User: An arginine sits in a loop at the edge of a largely hydrophobic site on my target, an HU family DNA-binding protein from Nonomuraea.

The target sequence: MTQKTKRTKADVAAALSMPTTTLNALLDYIKAEVAAGNEVQFKGFGTFKPILSAARDVRVPSTEETVRAEAKFRPKFDAGTGFKAAVAELAP

The starting minibinder: HENESSSGSRAALLRRAERTAIISILILEFLEDAPDDEDTLENKEFARNALNIAIDVIKKLKS

Computed backbone of the complex, before any changes:
């Protein structure tokens, strides 16, 4: 393993000869839409979407105490077959 | 005229690699703070690998 996962938004922007602000704006857009309860689809690749866990009471094991686990947003990406196929075509 | 079919295939591959790199970095950044469930870990690992592949292709084709 010679190359580790040090690729950043800046590295991608440089490779594509584009401003990093373009990638930041796109990421911010996706996060904002998902936080609003919406999905952002990239046709042929997949969809960014929210998964919301409802608030619930969680019992601490072996004690009588109950802790409130608040409802929380969780980000999810559904790759579908499109993303995997696109990557496979790069490295046949 | 020159051999044109090689240029067309190269451009299509470059465009595909560029889109893959963009989507892959977005996946990684979007999921950075996500809980470590099995699906999230699989997506991050795949996206990390995909990003590395795509960047290598881009650099090869542009250099």
């Amino acid at each position: 393993m010679t190359q580790k996962t040090k690729r950043t938004k800046a590295d991608v922007a440089a490779a594509l000869s584009m401003p990093t602000t373009t990638l930041n704006a796109l990421l911010d857009y996706i996060k904002a839409e998902v936080a609003a309860g919406n999905e952002v689809q990239f046709k042929g690749f997949g969809t960014f979407k929210p998964i919301l866990s409802a608030a619930r009471d969680v019992r601490v094991p072996s004690t009588e105490e109950t802790v409130r686990a608040e409802a929380k947003f969780r980000p999810k990406f559904d790759a579908g077959t499109g993303f995997k196929a696109a990557v496979a075509e790069l490295a046949p | 005229h020159e051999n044109e079919s090689s240029s067309g295939s190269r451009a299509a591959l470059l465009r595909r690699a560029e889109r893959t790199a963009i989507i892959s970095i977005l996946i990684l950044e979007f999921l950075e703070d996500a809980p470590d469930d099995e699906d999230t870990l699989e997506n991050k690992e795949f996206a990390r690998n995909a990003l590395n592949i795509a960047i290598d292709v881009i650099k090869k084709l542009k250099s």

How do they fit together?

Model: Everything said here about binding rests on predicted structures and their computed interfaces, with nothing measured. The binder's first helix lies against hydrophobic target residues such as F45, F48 and L90, while its second helix reaches that arginine, R7. Each variant is compared with the current lead, initially the starting design.

User: Does the binder bind better with A to Y at position 21 and L to Y at position 31?

Model: No, it is predicted to bind far worse. In the first helix, binder A21 only grazes target V12 and L16, and binder L31 rests on target K76. The variant has no reliable pose. Either ring might crowd the interface, but their effects can't be separated.

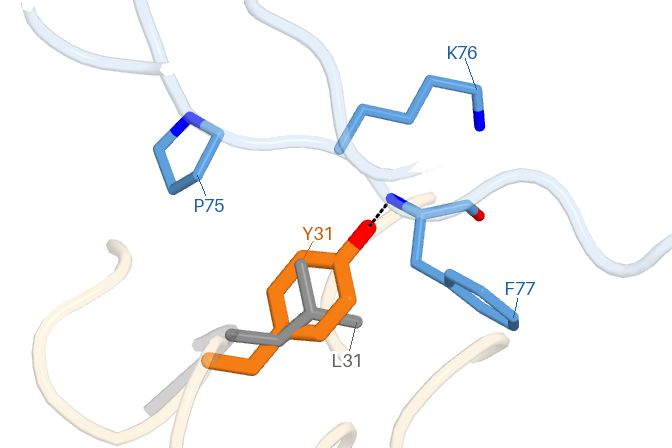
L to Y at position 31 beside target P75, K76 and F77, with the old side chain gray, the new one orange and target residues blue. The close-ups each come from a single predicted structure, whose polar contacts are dashed; the discussion ignores those that don't recur across predictions.

User: How would you describe the impact of A to E at position 34 and K to R at position 59?

Model: Negligible, going by the prediction, so neither is kept. Binder E34, in the loop, leans on target P75 just as alanine does. Binder R59, in the second helix, still puts a positive charge near target R7. Small gains and losses elsewhere appear to cancel.

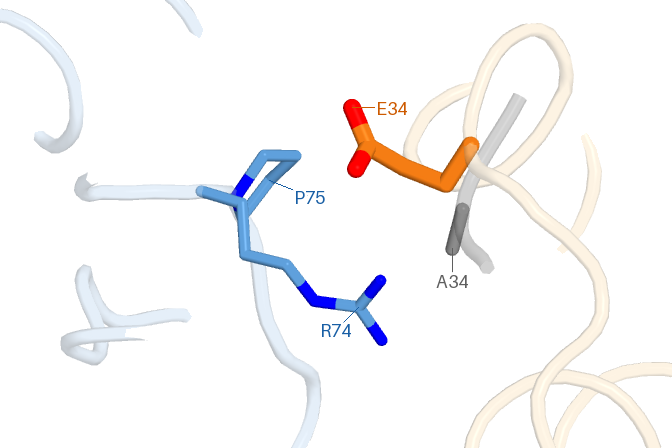
A to E at position 34, with target R74 and P75.

User: Classify the effect on binding of R to L at position 16 and I to V at position 27.

Model: Increased, as modelled, and this variant becomes the current lead. In the first helix, binder L16 gives up arginine's salt bridge to target E89 but still touches E89 and L90, and adds A86. Binder V27 keeps target F48 and F77 and releases F83, which binder I23 picks up. The helix may settle better against this nonpolar surface, though neither substitution can take the credit alone.

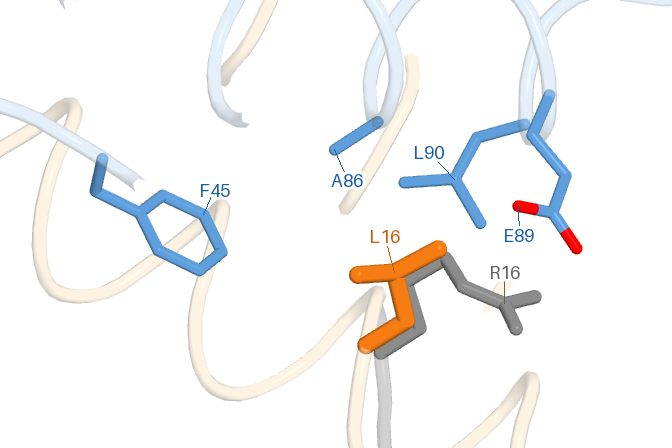
R to L at position 16, with target F45, A86, E89 and L90.

User: Would N to L at position 43 and I to T at position 55 leave it binding any differently?

Model: Yes, much more weakly in the prediction. In the lead's second helix, N43 hydrogen-bonds to the backbone of target F77, and I55 lies against target R7 and V12. Leucine's side chain cannot make that bond and threonine offers less nonpolar surface. Either could explain why no dependable pose emerges.

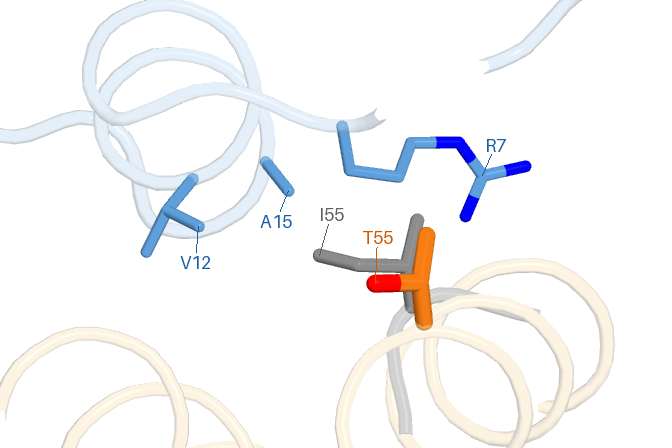
I to T at position 55, overlaid on the lead's pose, with target R7, V12 and A15.

User: Is binding better with A to I at position 21 and F to W at position 30?

Model: No, the computed result is far worse. Binder F30, in the first helix, nestles among target I30, V34, F48, P75 and K76, whereas binder A21 hardly reaches the target. The variant finds no convincing pose. Tryptophan may overfill that pocket, although isoleucine could contribute.

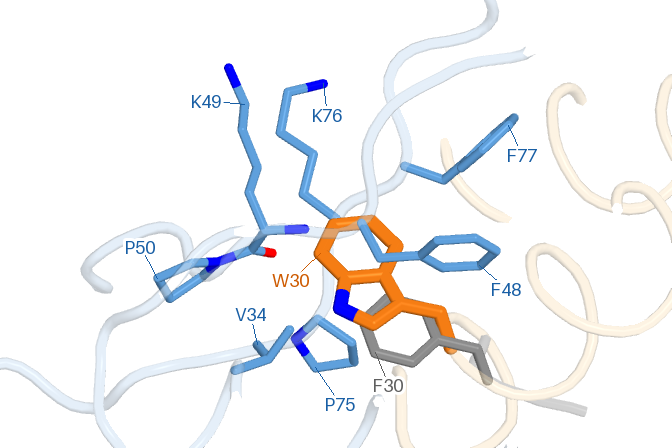
F to W at position 30, overlaid on the lead's pose, with target V34, F48, P75 and K76.

User: What is the impact of I to A at position 23 and E to D at position 29?

Model: Strongly negative, most likely. In the lead's first helix, I23 meets target F42, F45 and F83, and E29 forms a salt bridge with target K9. The variant's placement is uncertain. Both side chains get shorter, so one may leave a gap among the rings and the other may fall short of the lysine.

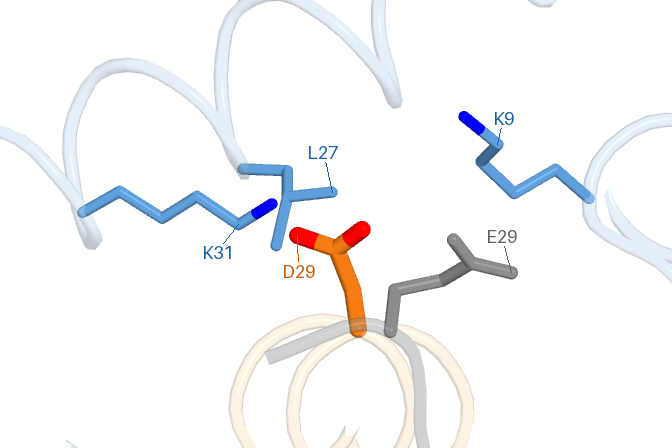
E to D at position 29, overlaid on the lead's pose, with target K9, L27 and K31.

User: How would you classify A to I at position 21 with D to N at position 39?

Model: Predicted binding is decreased. Binder I21 now sits firmly against target V12 and L16, but neutral N39, in the second helix, loses aspartate's salt bridge to target K76. That loss may outweigh the added packing, or the bulk may itself be unwelcome. Since I21 allows a pose here, tryptophan looks the likelier problem in the earlier pair.

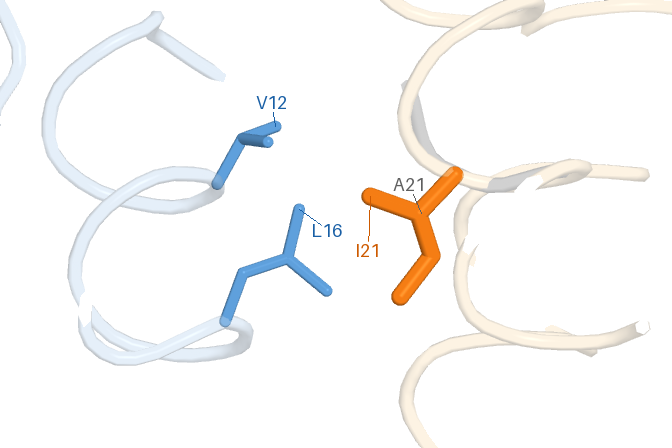
A to I at position 21, with target V12 and L16.

User: Would L to F at position 51 and N to Q at position 52 change binding?

Model: Yes, it is expected to be much weaker. In the second helix, binder L51 fits against target R7 and V12, while binder N52 just brushes R7. No trustworthy pose remains. A rigid ring may fit badly where leucine sits, but the glutamine can't be excluded.

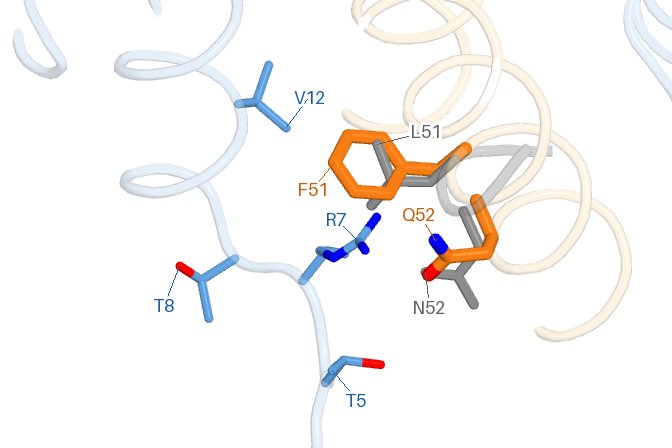
L to F at position 51 and N to Q at position 52, overlaid on the lead's pose, with target T5, R7, T8 and V12.

User: Does it bind better with F to Y at position 30 and R to K at position 48?

Model: No, far worse by prediction. Tyrosine adds a hydroxyl to the ring that fills the pocket by target V34 and F48. At position 48, in the second helix, lysine keeps the positive charge that lies near target K6. The pose becomes unreliable, as with tryptophan, suggesting a pocket with little spare room, though neither ring is tested alone.

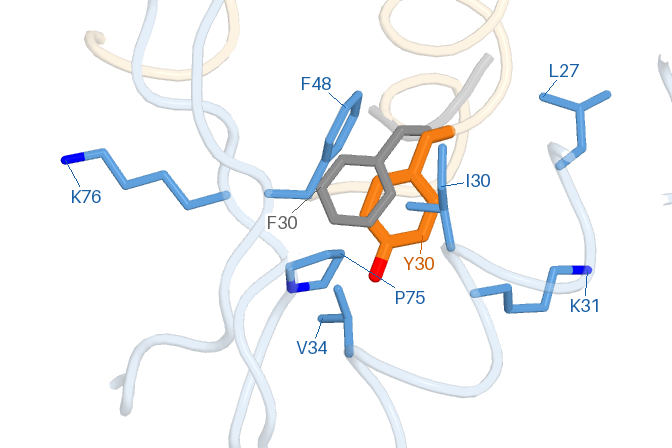
F to Y at position 30, with target I30, V34, F48 and P75.

User: How would you describe the impact of A to I at position 17 and P to E at position 35?

Model: Negative, most likely. Binder I17, in the first helix, touches target L90 as alanine does, but binder L16 loses its hold on that leucine. In the loop, position 35 swaps a faint contact with target R74 for one with K72. Isoleucine may displace its neighbor, or losing proline may loosen the loop.

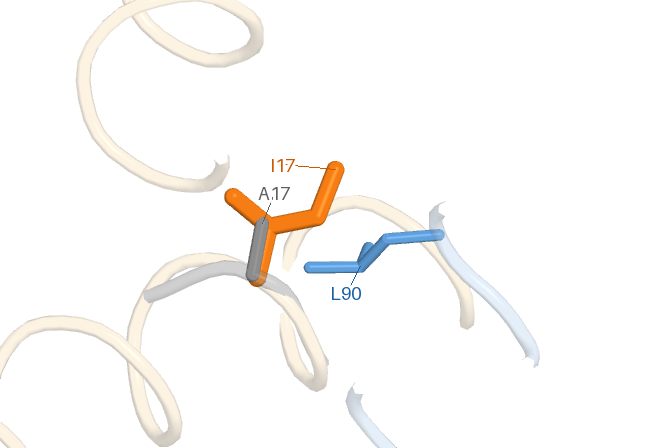
A to I at position 17, with target L90.

User: Classify the effect of L to F at position 16 and N to H at position 43.

Model: Decreased, according to the prediction. Binder F16 adds target F45 to leucine's contacts, and binder H43 keeps the backbone hydrogen bond to target F77 while adding one to A79. Yet binder A17 leaves target L90, and binder I23 leaves target F83. The larger side chains may gain locally at their neighbors' expense.

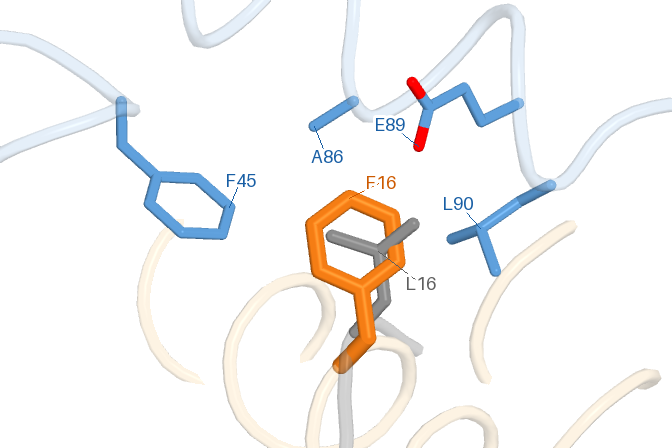
L to F at position 16, with target F45, A86, E89 and L90.

User: Would I to Y at position 25 and V to Q at position 57 make any difference?

Model: Yes, modelled binding is much weaker. Binder Y25, in the first helix, keeps target T8, K9 and V12 and adds L23. Polar Q57, in the second helix, loses valine's contact with target L90, and binder L16 and A17 come off it too. Uncovering L90 plausibly does the harm, whichever substitution causes it.

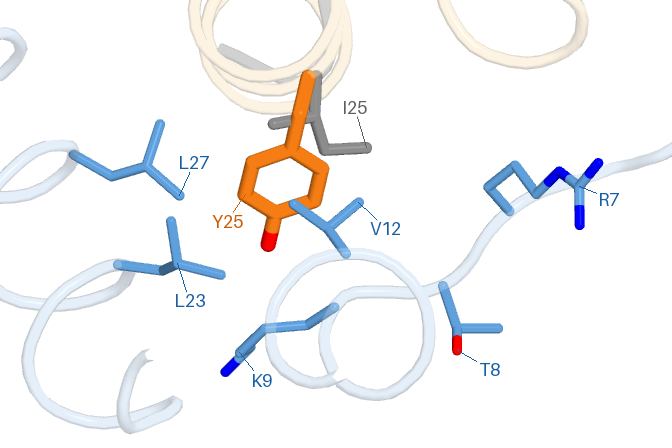
I to Y at position 25, with target T8, K9, V12 and L23.

User: Does the binder do better with I to K at position 23 alone?

Model: No, its predicted binding is far worse. Binder K23 still reaches target F42 and F45 but loses F83, and other first-helix contacts with target F48, A86 and L90 drop away. A charge is probably costly among these rings. Together with the alanine variant, this suggests the spot needs a substantial hydrophobic side chain.

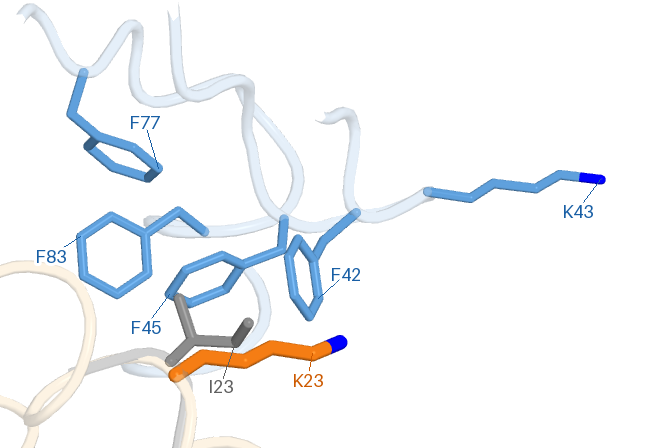
I to K at position 23, with target F42, F45, F77 and F83.

User: What impact does I to L at position 22 have?

Model: Negligible, most likely, and the lead stays as it is. Binder L22, in the first helix, retains the contact with target L16 and also touches target L26. This patch seems to accept either shape of a similarly sized nonpolar side chain.

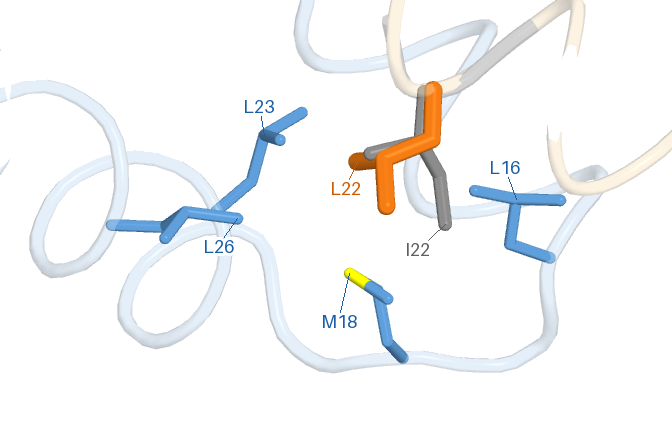
I to L at position 22, with target L16, M18, L23 and L26.

User: Is binding increased, decreased or unchanged by D to E at position 37?

Model: Increased in the prediction, so it joins the current lead. In the binder's loop, D37 forms a salt bridge with target R74. The longer E37 lies against that arginine instead, and binder D39 takes over the bridge. Binder N52 also gains a backbone hydrogen bond with target R7. The extra length may let the acidic residues arrange themselves better around R74.

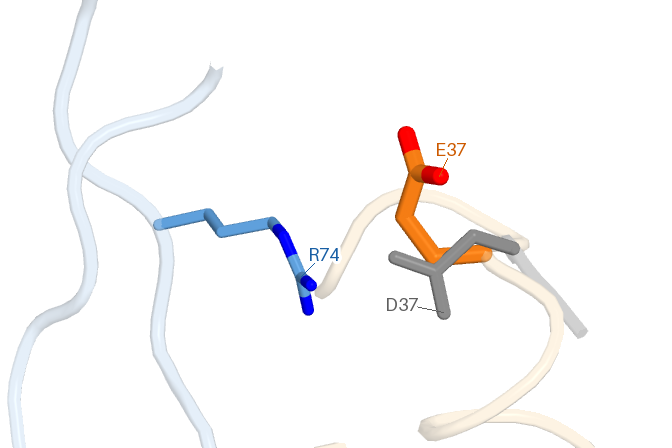
D to E at position 37, with target R74.

User: Would S to D at position 24 leave it binding differently from the current lead?

Model: Yes, it is predicted to bind far more weakly. Binder S24, in the first helix, scarcely touches target F83, yet with aspartate there is no credible pose. So faint a contact explains little, but a charge amid the helix's hydrophobic face may be hard to bury.

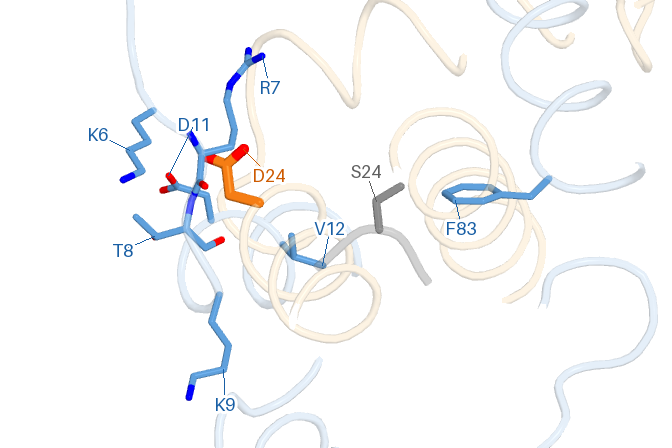
S to D at position 24, overlaid on the lead's pose, with target R7, K9, V12 and F83.

User: Does it bind better with A to G at position 21 and K to F at position 62?

Model: No, far worse as computed. Binder A21 skims target V12, and K62, ending the second helix, hydrogen-bonds to the backbone of target A15. The variant cannot be placed with confidence. Glycine may destabilize the first helix, and phenylalanine's side chain cannot donate a hydrogen bond, so either could be responsible.

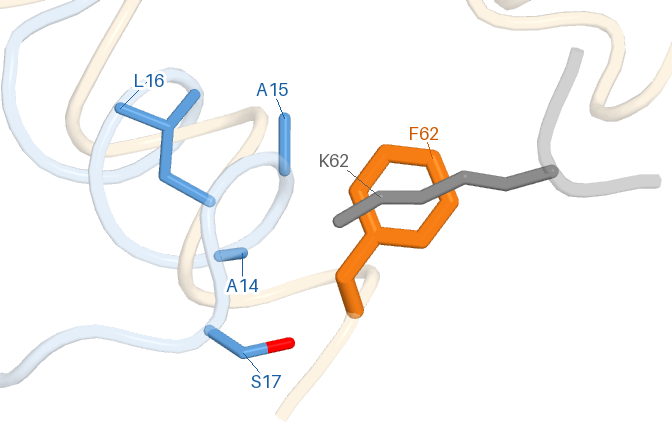
K to F at position 62, overlaid on the lead's pose, with target A14, A15, L16 and S17.

User: How would you describe the impact of E to L at position 2 and V to A at position 57?

Model: Positive, most likely, and both enter the current lead. Position 2, in the binder's N-terminal tail, has no lasting target contact either way. Binder A57 touches target L90 as valine does, while binder L13 shifts from L90 to E89. Alanine may suit the helix better, but the contacts don't explain the gain or show which substitution supplies it.

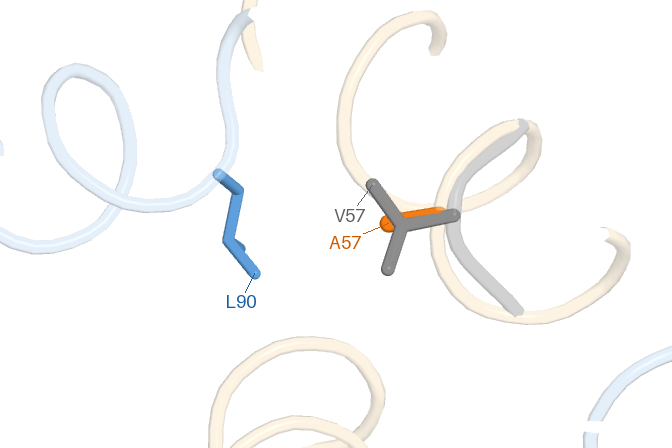
V to A at position 57, with target L90.

User: Classify the effect of T to K at position 20 and E to L at position 37.

Model: Sharply decreased, by prediction. Binder T20, in the first helix, sits against target F83 and L90, and binder E37 against target R74. The variant has no well-defined pose. Lysine would push a long, charged side chain into a nonpolar patch, while leucine removes an acid beside the arginine, and either may matter.

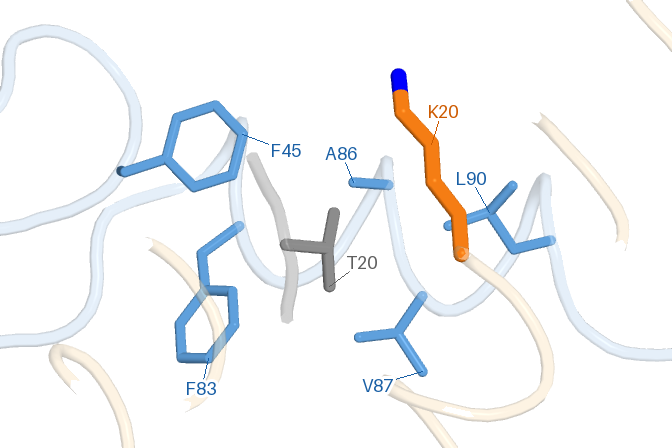
T to K at position 20, overlaid on the lead's pose, with target F45, F83, V87 and L90.

User: Which design comes out best overall?

Model: The current lead, which has a confidently modelled interface and is predicted to bind far better than the start. It carries E to L at position 2, R to L at position 16, I to V at position 27, D to E at position 37 and V to A at position 57.

Its sequence: HLNESSSGSRAALLRLAERTAIISILVLEFLEDAPDEEDTLENKEFARNALNIAIDAIKKLKS

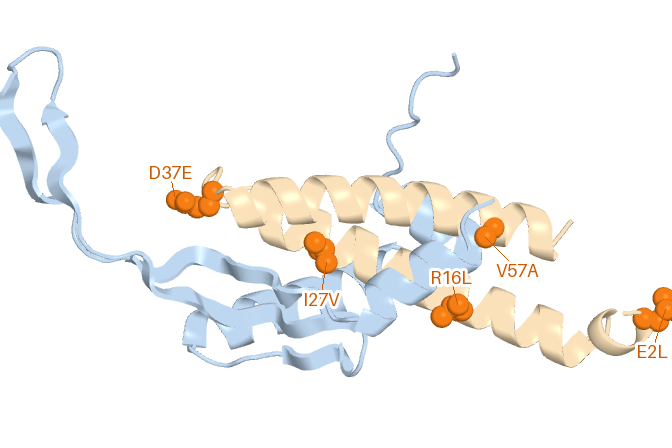
The whole final complex, with the target pale blue, the binder pale orange and side chains that differ from the start as orange spheres.

User: So what does this target want from a binder?

Model: The predictions favor a closely fitted hydrophobic first helix. Binder I23 meets target F42, F45 and F83, binder L26 and V27 cover target F48, and binder F30 fills the pocket beside it. Around target L90, they favor modest, uncharged side chains: binder L16, A17, T20 and A57. In the second helix, binder F46 covers target F83 and V87, and binder L51 and I55 lie against target V12.

At the rim, the favored design pairs acids with the target's basic residues: binder E29 with K9, E37 and D39 with R74, D39 with K76, and D56 with R7. Binder N43 and K62 hydrogen-bond to the target backbone.

The clearest things to avoid are lysine at position 23 and aspartate at position 24, each predicted to be very harmful alone. Paired substitutions argue less firmly against enlarging F30 or L51, replacing A21, putting lysine at position 20 or removing the rim's acids. Extra contacts from a bigger side chain do not by themselves improve predicted binding.